Researcher: The target is a DUF433 domain-containing protein from Trichocoleus: MTEIRELLNQYTELSLEVTGKVRVFKGTLVSAWFVLTLIEVGWSQEDIAKNYTSIQPEAIAALYEWCENQQNLKHALDVLRQGN

The starting antibody Fv, numbered sequentially along each chain, with H: and L: distinguishing its heavy and light residues from the target's, is: VH: EVQLVESGGGLVQPGGSLRLSCAASGFTVSSGSIHWVRQAPGKGLEWVARINAKFGSIRYADSVKGRFTISADTSKNTAYLQMNSLRAEDTAVYYCAKPNTEGKPLALDVWGQGTLVTVSS VL: DIQMTQSPSSLSASVGDRVTITCRASQDISQYGEDLLAWYQQKPGKAPKLLIYWASSLYSGVPSRFSGSGSGTDFTLTISSLQPEDFATYYCQQLDGGIITFGQGTKVEIK

Backbone model:
């Protein structure tokens, strides 16, 4: 079982360039929190990947599949809030 | 063709409870989101709650948090809004709605007809 | 919380007029170059109907006389040539952090 913190460490990093310190996908300014809120409102994995091409598709896939398998998106959001 | 049908509205006294149903057809509740939006007589739209059953995500407006509970029964393809501790200001037509699943969901493209809830002594 | 303020609250116009309705967000709602804003039309006794999403994208089946524009905090719905069936109340809606907020509405009356 992959912990959400391990997944975030693999694909995301803290950024100083976004307002406050926020966790973004590596090599981008797109916050992990933002992508989770898109999943939460119903965006498909495919549509997220098509619209945010700077993010590695593997990162989107891993996060989306984690959320789908755990059926507990709230936990991922809570982890991000604790780590800011 | 996607349809949403609300039911369960009626007259209830302040402090009472009521459960609304949103029956879906042409759309699978377990694969997406259902929202509740209400409109008081002569007033504007107010978003109330959302459930995304696929990911176990629930959100409430501050005005109803702690009093209303949104849920889904995937075997009946139906979402519910349990309304407790009802107040006069909860009087409204309650709509269920869903976002467009084919695009970049932002907006609610399918709405039910609405069901009236009246909270009055 | 983001507040959405529409102007005007109501207006009267003649068939054929150009009608403009504005919606202002209390803070910038652009996210990575995308404005998560929608417009709805609601006729008396009916559920709202989606007109515009992503600030400017026309929803399927909506007449081309409707258009949306703006970014950041200021958004506009335009009806280029008002028709009798356009008598309705119009609402803007934003999405931020999984939360939906509607503007208070603008009633359009046909003279």
């Amino acid at each position: 079982m992959t912990e959400i913190r391990e997944l975030l460490n693999q694909y995301t990093e803290l950024s100083l360039e976004v307002t406050g310190k926020v966790r973004v996908f590596k090599g981008t300014l797109v916050s992990a929190w933002f992508v989770l809120t898109l999943i939460e409102v119903g965006w498909s994995q495919e549509d997220i990947a098509k619209n945010y091409t700077s993010i590695q598709p593997e990162a989107i896939a891993a996060l989306y599949e984690w959320c789908e398998n755990q059926q507990n998106l709230k936990h991922a959001l809570d982890v991000l809030r604790q780590g800011n | 063709e996607v349809q949403l049908v609300e039911s369960g509205g009626g007259l209830v006294q302040p402090g009472g409870s009521l459960r609304l149903s949103c029956a879906a057809s042409g759309f699978t509740v377990s694969s997406g989101s259902i929202h509740w939006v209400r409109q008081a007589p002569g007033k504007g739209l107010e978003w109330v709650a959302r459930i995304n059953a696929k990911f176990g995500s629930i959100r409430y407006a501050d005005s109803v948090k702690g009093r209303f509970t949104i849920s889904a029964d995937t075997s009946k393809n139906t979402a519910y809004l349990q309304m407790n501790s009802l107040r006069a200001e909860d009087t409204a037509v309650y709509y269920c709605a869903k976002p467009n699943t084919e695009g970049k969901p932002l907006a609610l493209d399918v709405w039910g007809q609405g069901t009236l809830v009246t909270v009055s002594s | 919380d983001i507040q959405m303020t529409q102007s005007p609250s109501s207006l009267s116009a003649s068939v054929g007029d150009r009608v403009t309705i504005t919606c202002r967000a209390s803070q910038d709602i652009s996210q990575y170059g995308e404005d998560l804003l929608a417009w709805y039309q609601q006729k008396p006794g009916k559920a709202p109907k989606l007109l515009i999403y992503w600030a400017s994208s026309l929803y399927s089946g909506v007449p081309s006389r409707f258009s949306g524009s703006g970014s950041g905090t200021d958004f506009t719905l335009t009806i280029s040539s008002l028709q009798p069936e356009d008598f309705a109340t119009y609402y803007c809606q934003q999405l931020d952090g999984g939360i939906i907020t509607f503007g208070q509405g603008t009633k359009v009356e046909i003279k």

Modeller: All structures and binding outcomes here are computed predictions rather than measurements.

Researcher: Which way does binding move with H:arginine 59 to aspartate and H:lysine 104 to valine?

Modeller: It is predicted to improve, making this mutant the incumbent. H:Arg59 paired with the target's Glu40, whereas H:Asp59, with the opposite charge, pairs with Lys74. H:Val104 only grazes Trp43 and loses lysine's hydrogen bond to Asn51. New backbone-mediated bonds reach Val41 and Trp43. Neither mutation can be credited alone.

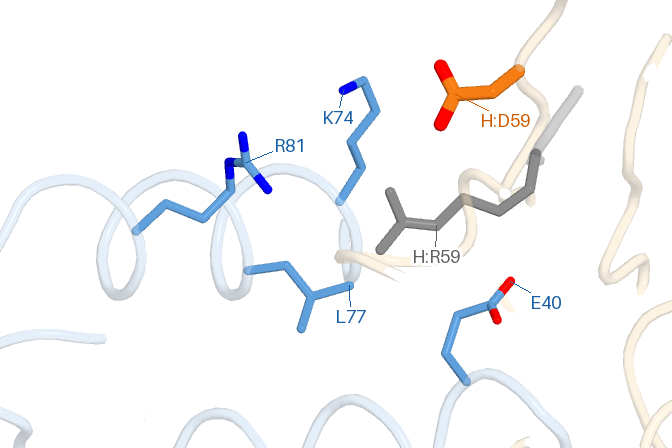
H:arginine 59 to aspartate, with the old side chain gray, the new one orange, and target Glu40, Lys74, Leu77 and Arg81 blue. Dashes in these pictures mark polar contacts in a single prediction; the discussion ignores those that don't recur across predictions.

Researcher: Is H:proline 99 to isoleucine with H:valine 104 to lysine worth it?

Modeller: Probably, yes. A gain is predicted, and both carry forward. H:Ile99 rests against Val41, as proline did. The restored lysine lies along Trp43 and now forms a salt bridge with Asp47. Its long hydrocarbon stem and charged tip plausibly suit an aromatic ring beside an acid.

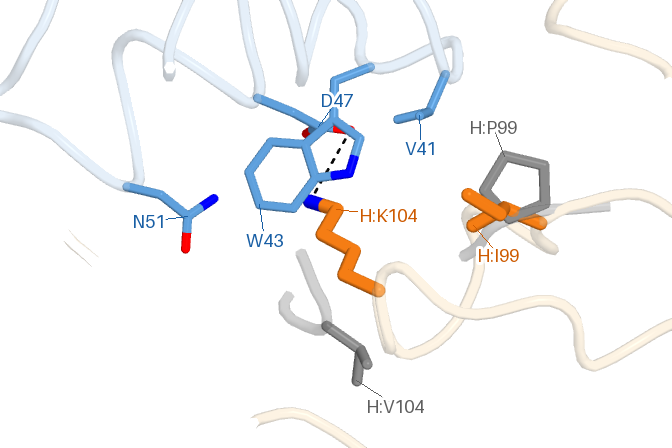
H:valine 104 to lysine and H:proline 99 to isoleucine, with target Val41, Trp43, Asp47 and Asn51.

Researcher: Any binding penalty from H:serine 33 to threonine and H:aspartate 59 to arginine?

Modeller: Yes, a penalty is predicted. H:Thr33 touches Glu40 and Val41 without serine's hydrogen bonds to Glu40, and H:Arg59 gives up the Lys74 salt bridge. H:Phe55 also loses its backbone bonds to Asn72 and Leu73. These polar losses probably account for the drop.

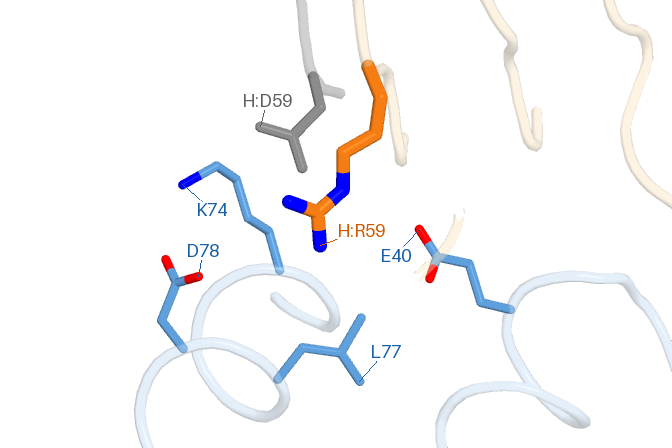
H:aspartate 59 to arginine, with target Glu40, Lys74, Leu77 and Asp78.

Researcher: Does H:asparagine 52 to tyrosine with L:leucine 95 to aspartate hurt binding?

Modeller: Yes, predicted binding suffers badly. H:Asn52 hydrogen-bonded to Glu40's backbone, and L:Leu95 sat against Thr37. The mutant cannot be placed reliably, so crowding by tyrosine and the cost of burying aspartate's charge are only possibilities.

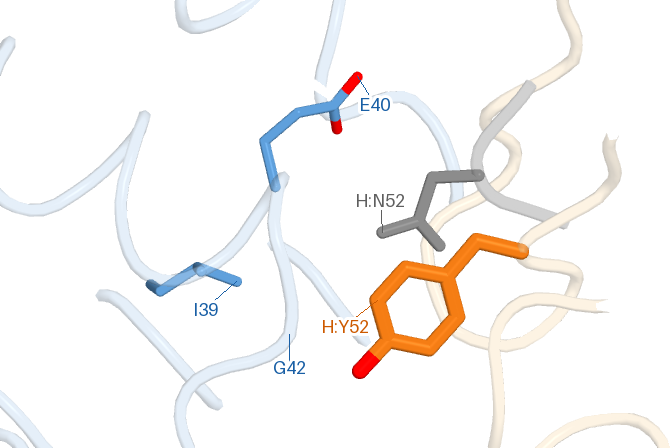
H:asparagine 52 to tyrosine, with target Ile39, Glu40 and Gly42.

Researcher: How does H:arginine 50 to tryptophan with H:phenylalanine 55 to methionine compare with the incumbent?

Modeller: It is expected to bind far more weakly. H:Trp50 still touches Glu40 but cannot form arginine's salt bridge. The binder shifts, and H:Met55 keeps Cys67 and Leu73 while losing phenylalanine's contacts with Ile39, Tyr64 and Glu68. The lost charge pair may have anchored the pose, though this mutant cannot separate the two effects.

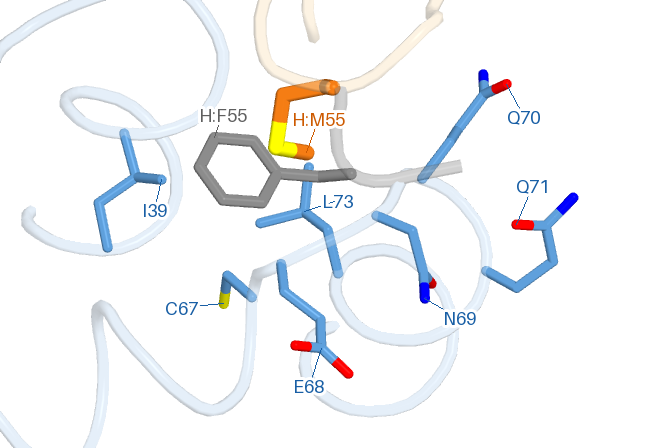
H:phenylalanine 55 to methionine, with target residues including Ile39, Cys67, Asn69, Gln70 and Leu73.

Researcher: Is binding worse with H:lysine 104 to tyrosine and L:leucine 36 to glutamine?

Modeller: Yes, much worse in the prediction. H:Tyr104 stays against Trp43 but replaces the Asp47 salt bridge with a hydrogen bond. L:Gln36 meets Phe34 as leucine did, now setting a polar group by a nonpolar ring. Either could be costly.

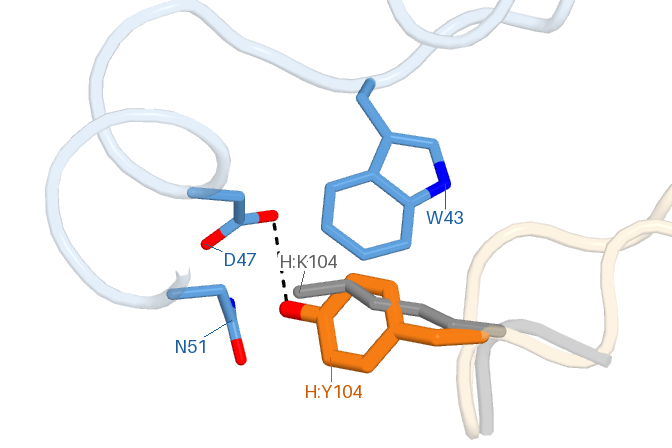
H:lysine 104 to tyrosine, with target Trp43, Asp47 and Asn51.

Researcher: Which way does binding go with H:serine 33 to methionine and H:asparagine 52 to histidine?

Modeller: Predicted binding deteriorates sharply. Both original residues hydrogen-bonded to Glu40. Larger replacements may not fit there, but no trustworthy pose is available to show it.

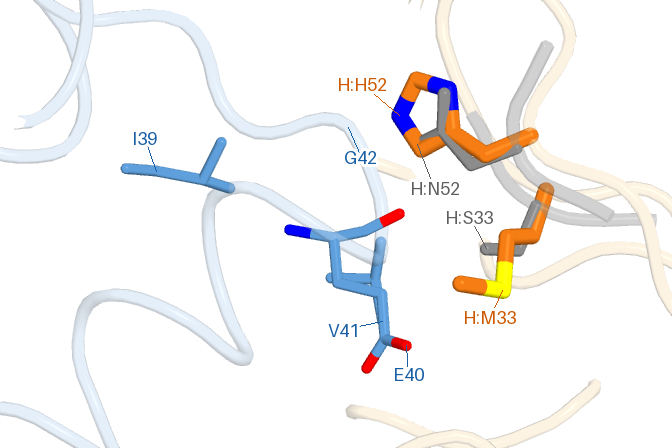
H:asparagine 52 to histidine and H:serine 33 to methionine, with target Ile39, Glu40, Val41 and Gly42.

Researcher: Is H:serine 31 to threonine worth making?

Modeller: Not for binding; essentially no change is expected, so serine stays. Both residues merely brush Gly42, apparently leaving the extra methyl group little to do.

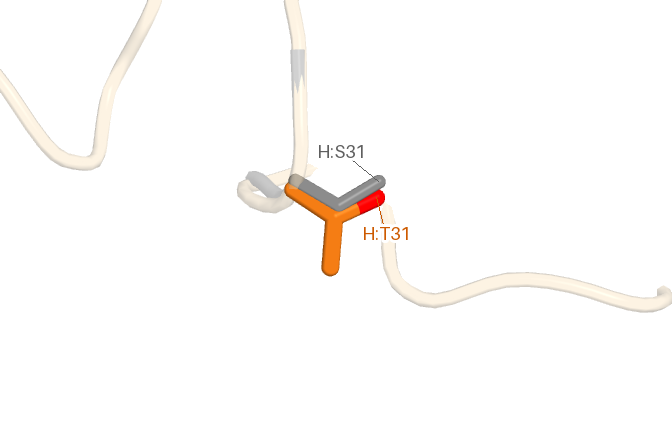
H:serine 31 to threonine, with no target residue near enough to draw.

Researcher: Any penalty from H:aspartate 59 to arginine and H:lysine 104 to phenylalanine?

Modeller: Yes, a large one is predicted. H:Arg59 finds a salt bridge with Asp78, but brings positive charge close to Arg81 and Lys74, aspartate's former partner. H:Phe104 touches Trp43 and Asp47 without lysine's charge pairing. Both sites seem electrostatically less well matched.

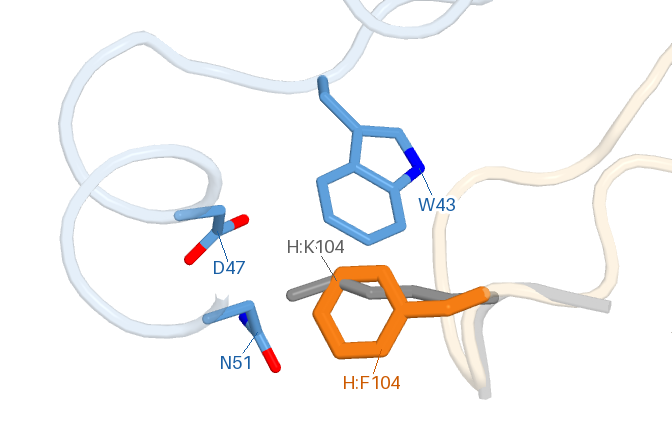
H:lysine 104 to phenylalanine, with target Trp43, Asp47 and Asn51.

Researcher: Does H:serine 31 to tyrosine with H:serine 57 to glycine hurt?

Modeller: Yes, it hurts modelled binding. Neither replacement holds a lasting target contact. H:Ser31 only skimmed Gly42, whereas H:Ser57 hydrogen-bonded to Glu40. Glycine removes that hydroxyl and may loosen the loop, although tyrosine could share the blame.

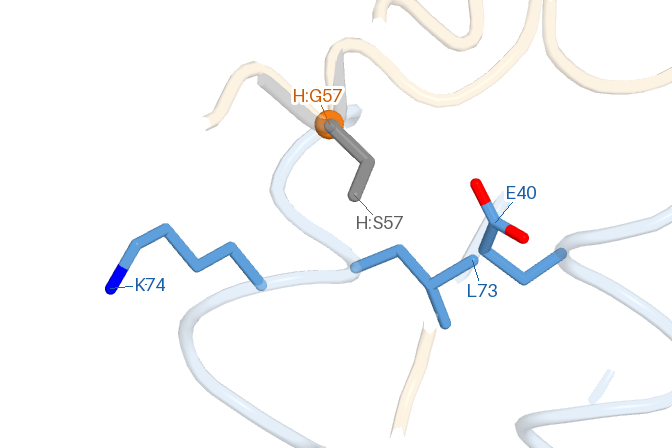
H:serine 57 to glycine, with target Glu40, Leu73 and Lys74.

Researcher: How does H:arginine 50 to glutamate with H:lysine 104 to asparagine compare?

Modeller: It is predicted to bind more weakly than the incumbent. H:Glu50 puts a like charge beside Glu40 in place of a salt bridge, and H:Ser33 loses its bonds there too. H:Asn104 retains Trp43 but loses Asp47. Losing these charge pairs is a likely cause.

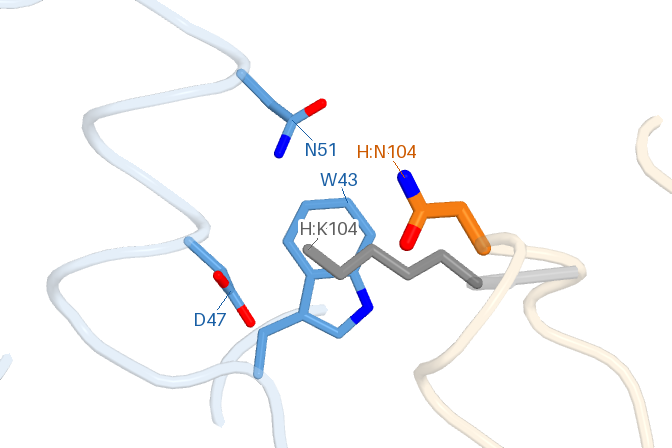
H:lysine 104 to asparagine, with target Trp43, Asp47 and Asn51.

Researcher: Is H:proline 105 to valine worse than the incumbent?

Modeller: No, computed binding is about equivalent, and proline stays. Neither residue contacts the target consistently here. Elsewhere, a new bond from the L:Gly97 backbone to Thr37 may offset contacts lost at Glu40 and Phe34.

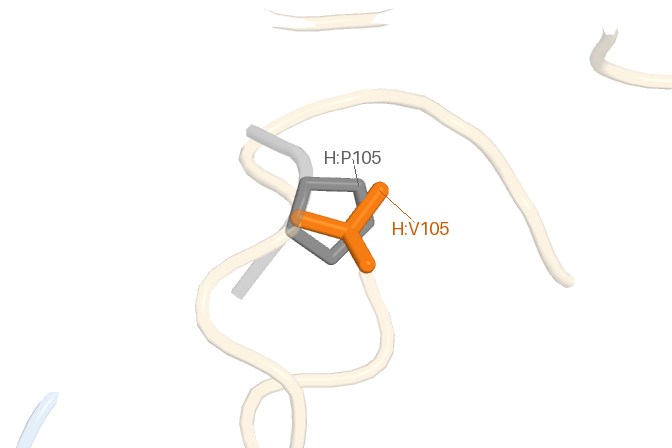
H:proline 105 to valine, with no target residue near enough to draw.

Researcher: Which way does H:lysine 54 to tyrosine move binding?

Modeller: Neither way appreciably in the prediction, so lysine stays. It hydrogen-bonds to Tyr64 and forms a salt bridge with Glu68. Tyrosine instead hydrogen-bonds to Glu68 and, through its backbone, Gln71, which suggests that charge is dispensable here.

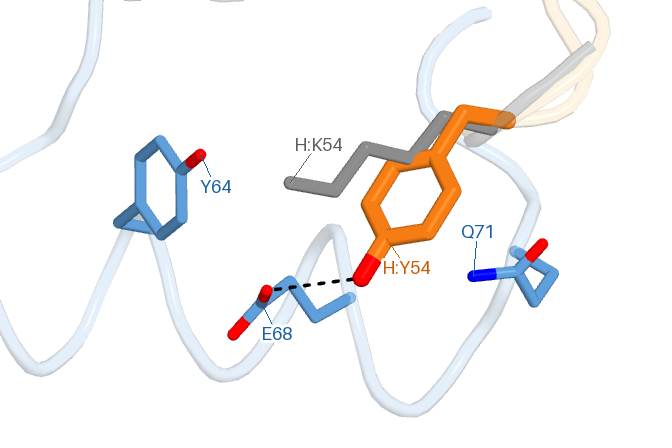
H:lysine 54 to tyrosine, with target Tyr64, Glu68 and Gln71.

Researcher: Is H:leucine 106 to methionine worth it?

Modeller: Probably, yes. Predicted binding rises, and this mutant becomes the incumbent. Leucine touched Phe34 and Leu38, while methionine nestles among Thr37, Leu38, Val41 and Trp43. Its flexible, unbranched chain may follow this largely nonpolar surface better. Meanwhile, L:Gly97 gains a hydrogen bond to Thr37 and H:Ser57 loses one to Glu40.

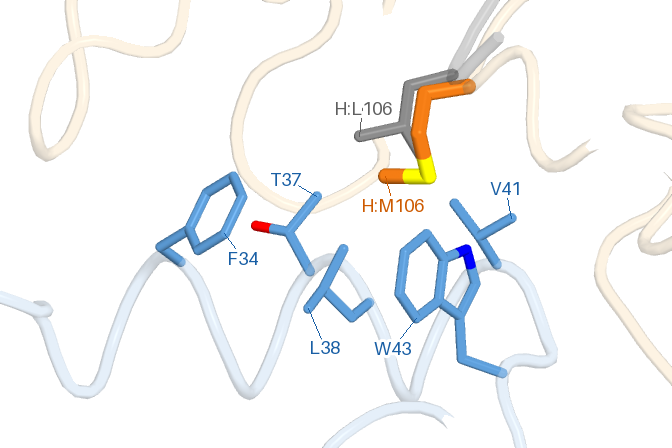
H:leucine 106 to methionine, with target Phe34, Thr37, Leu38, Val41 and Trp43.

Researcher: Any penalty from H:phenylalanine 55 to methionine and L:tyrosine 32 to asparagine?

Modeller: None; a gain is predicted, and both are kept. H:Met55 preserves phenylalanine's contacts with Ile39, Tyr64, Cys67, Glu68 and Leu73, while H:Gly56 gains backbone bonds to Leu73 and Lys74. L:Asn32 keeps Val30 and trades Leu29 for Phe34. Neither mutation is isolated, but methionine's fit here points to H:Trp50 as the likelier culprit in their earlier pairing.

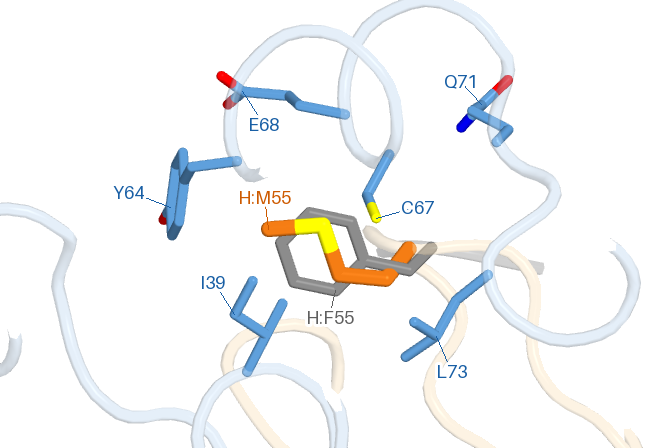
H:phenylalanine 55 to methionine, with target Ile39, Tyr64, Cys67, Glu68, Gln71 and Leu73.

Researcher: Which design is best overall?

Modeller: That last mutant, with a confidently modelled interface and far better predicted binding than the start: VH: EVQLVESGGGLVQPGGSLRLSCAASGFTVSSGSIHWVRQAPGKGLEWVARINAKMGSIDYADSVKGRFTISADTSKNTAYLQMNSLRAEDTAVYYCAKINTEGKPMALDVWGQGTLVTVSS VL: DIQMTQSPSSLSASVGDRVTITCRASQDISQNGEDLLAWYQQKPGKAPKLLIYWASSLYSGVPSRFSGSGSGTDFTLTISSLQPEDFATYYCQQLDGGIITFGQGTKVEIK

It differs from the starting design by H:Met55, H:Asp59, H:Ile99, H:Met106 and L:Asn32.

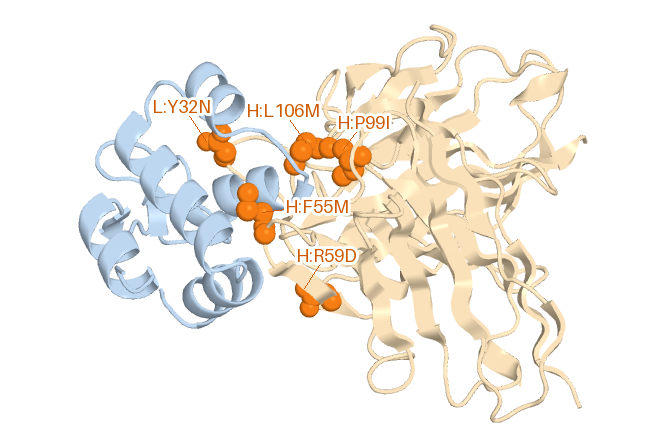
The final complex, with the target pale blue, the binder pale orange and side chains that differ from the start as orange spheres.

Researcher: What does this target want from a binder?

Modeller: The predictions favor matched charges: H:Arg50 for Glu40, H:Asp59 for Lys74, and H:Lys104 lying along Trp43 to reach Asp47. They also favor nonpolar side chains, with H:Met55 among Ile39, Tyr64 and Leu73, H:Ile99 on Val41, and H:Met106 across Leu38, Val41 and Trp43. Small polar residues suit H:33, H:52 and H:57, while L:Asn32 and L:Leu36 cover Phe34. H:31, H:54 and H:105 tolerate some change.

They disfavor arginine at H:59, losing the positive charge at H:50, aromatic rings at H:104, and added bulk at H:33 or H:52, and they suggest keeping L:36 and L:95 nonpolar. Most of this is inferred from paired mutations; only H:Met106 shows a predicted gain on its own.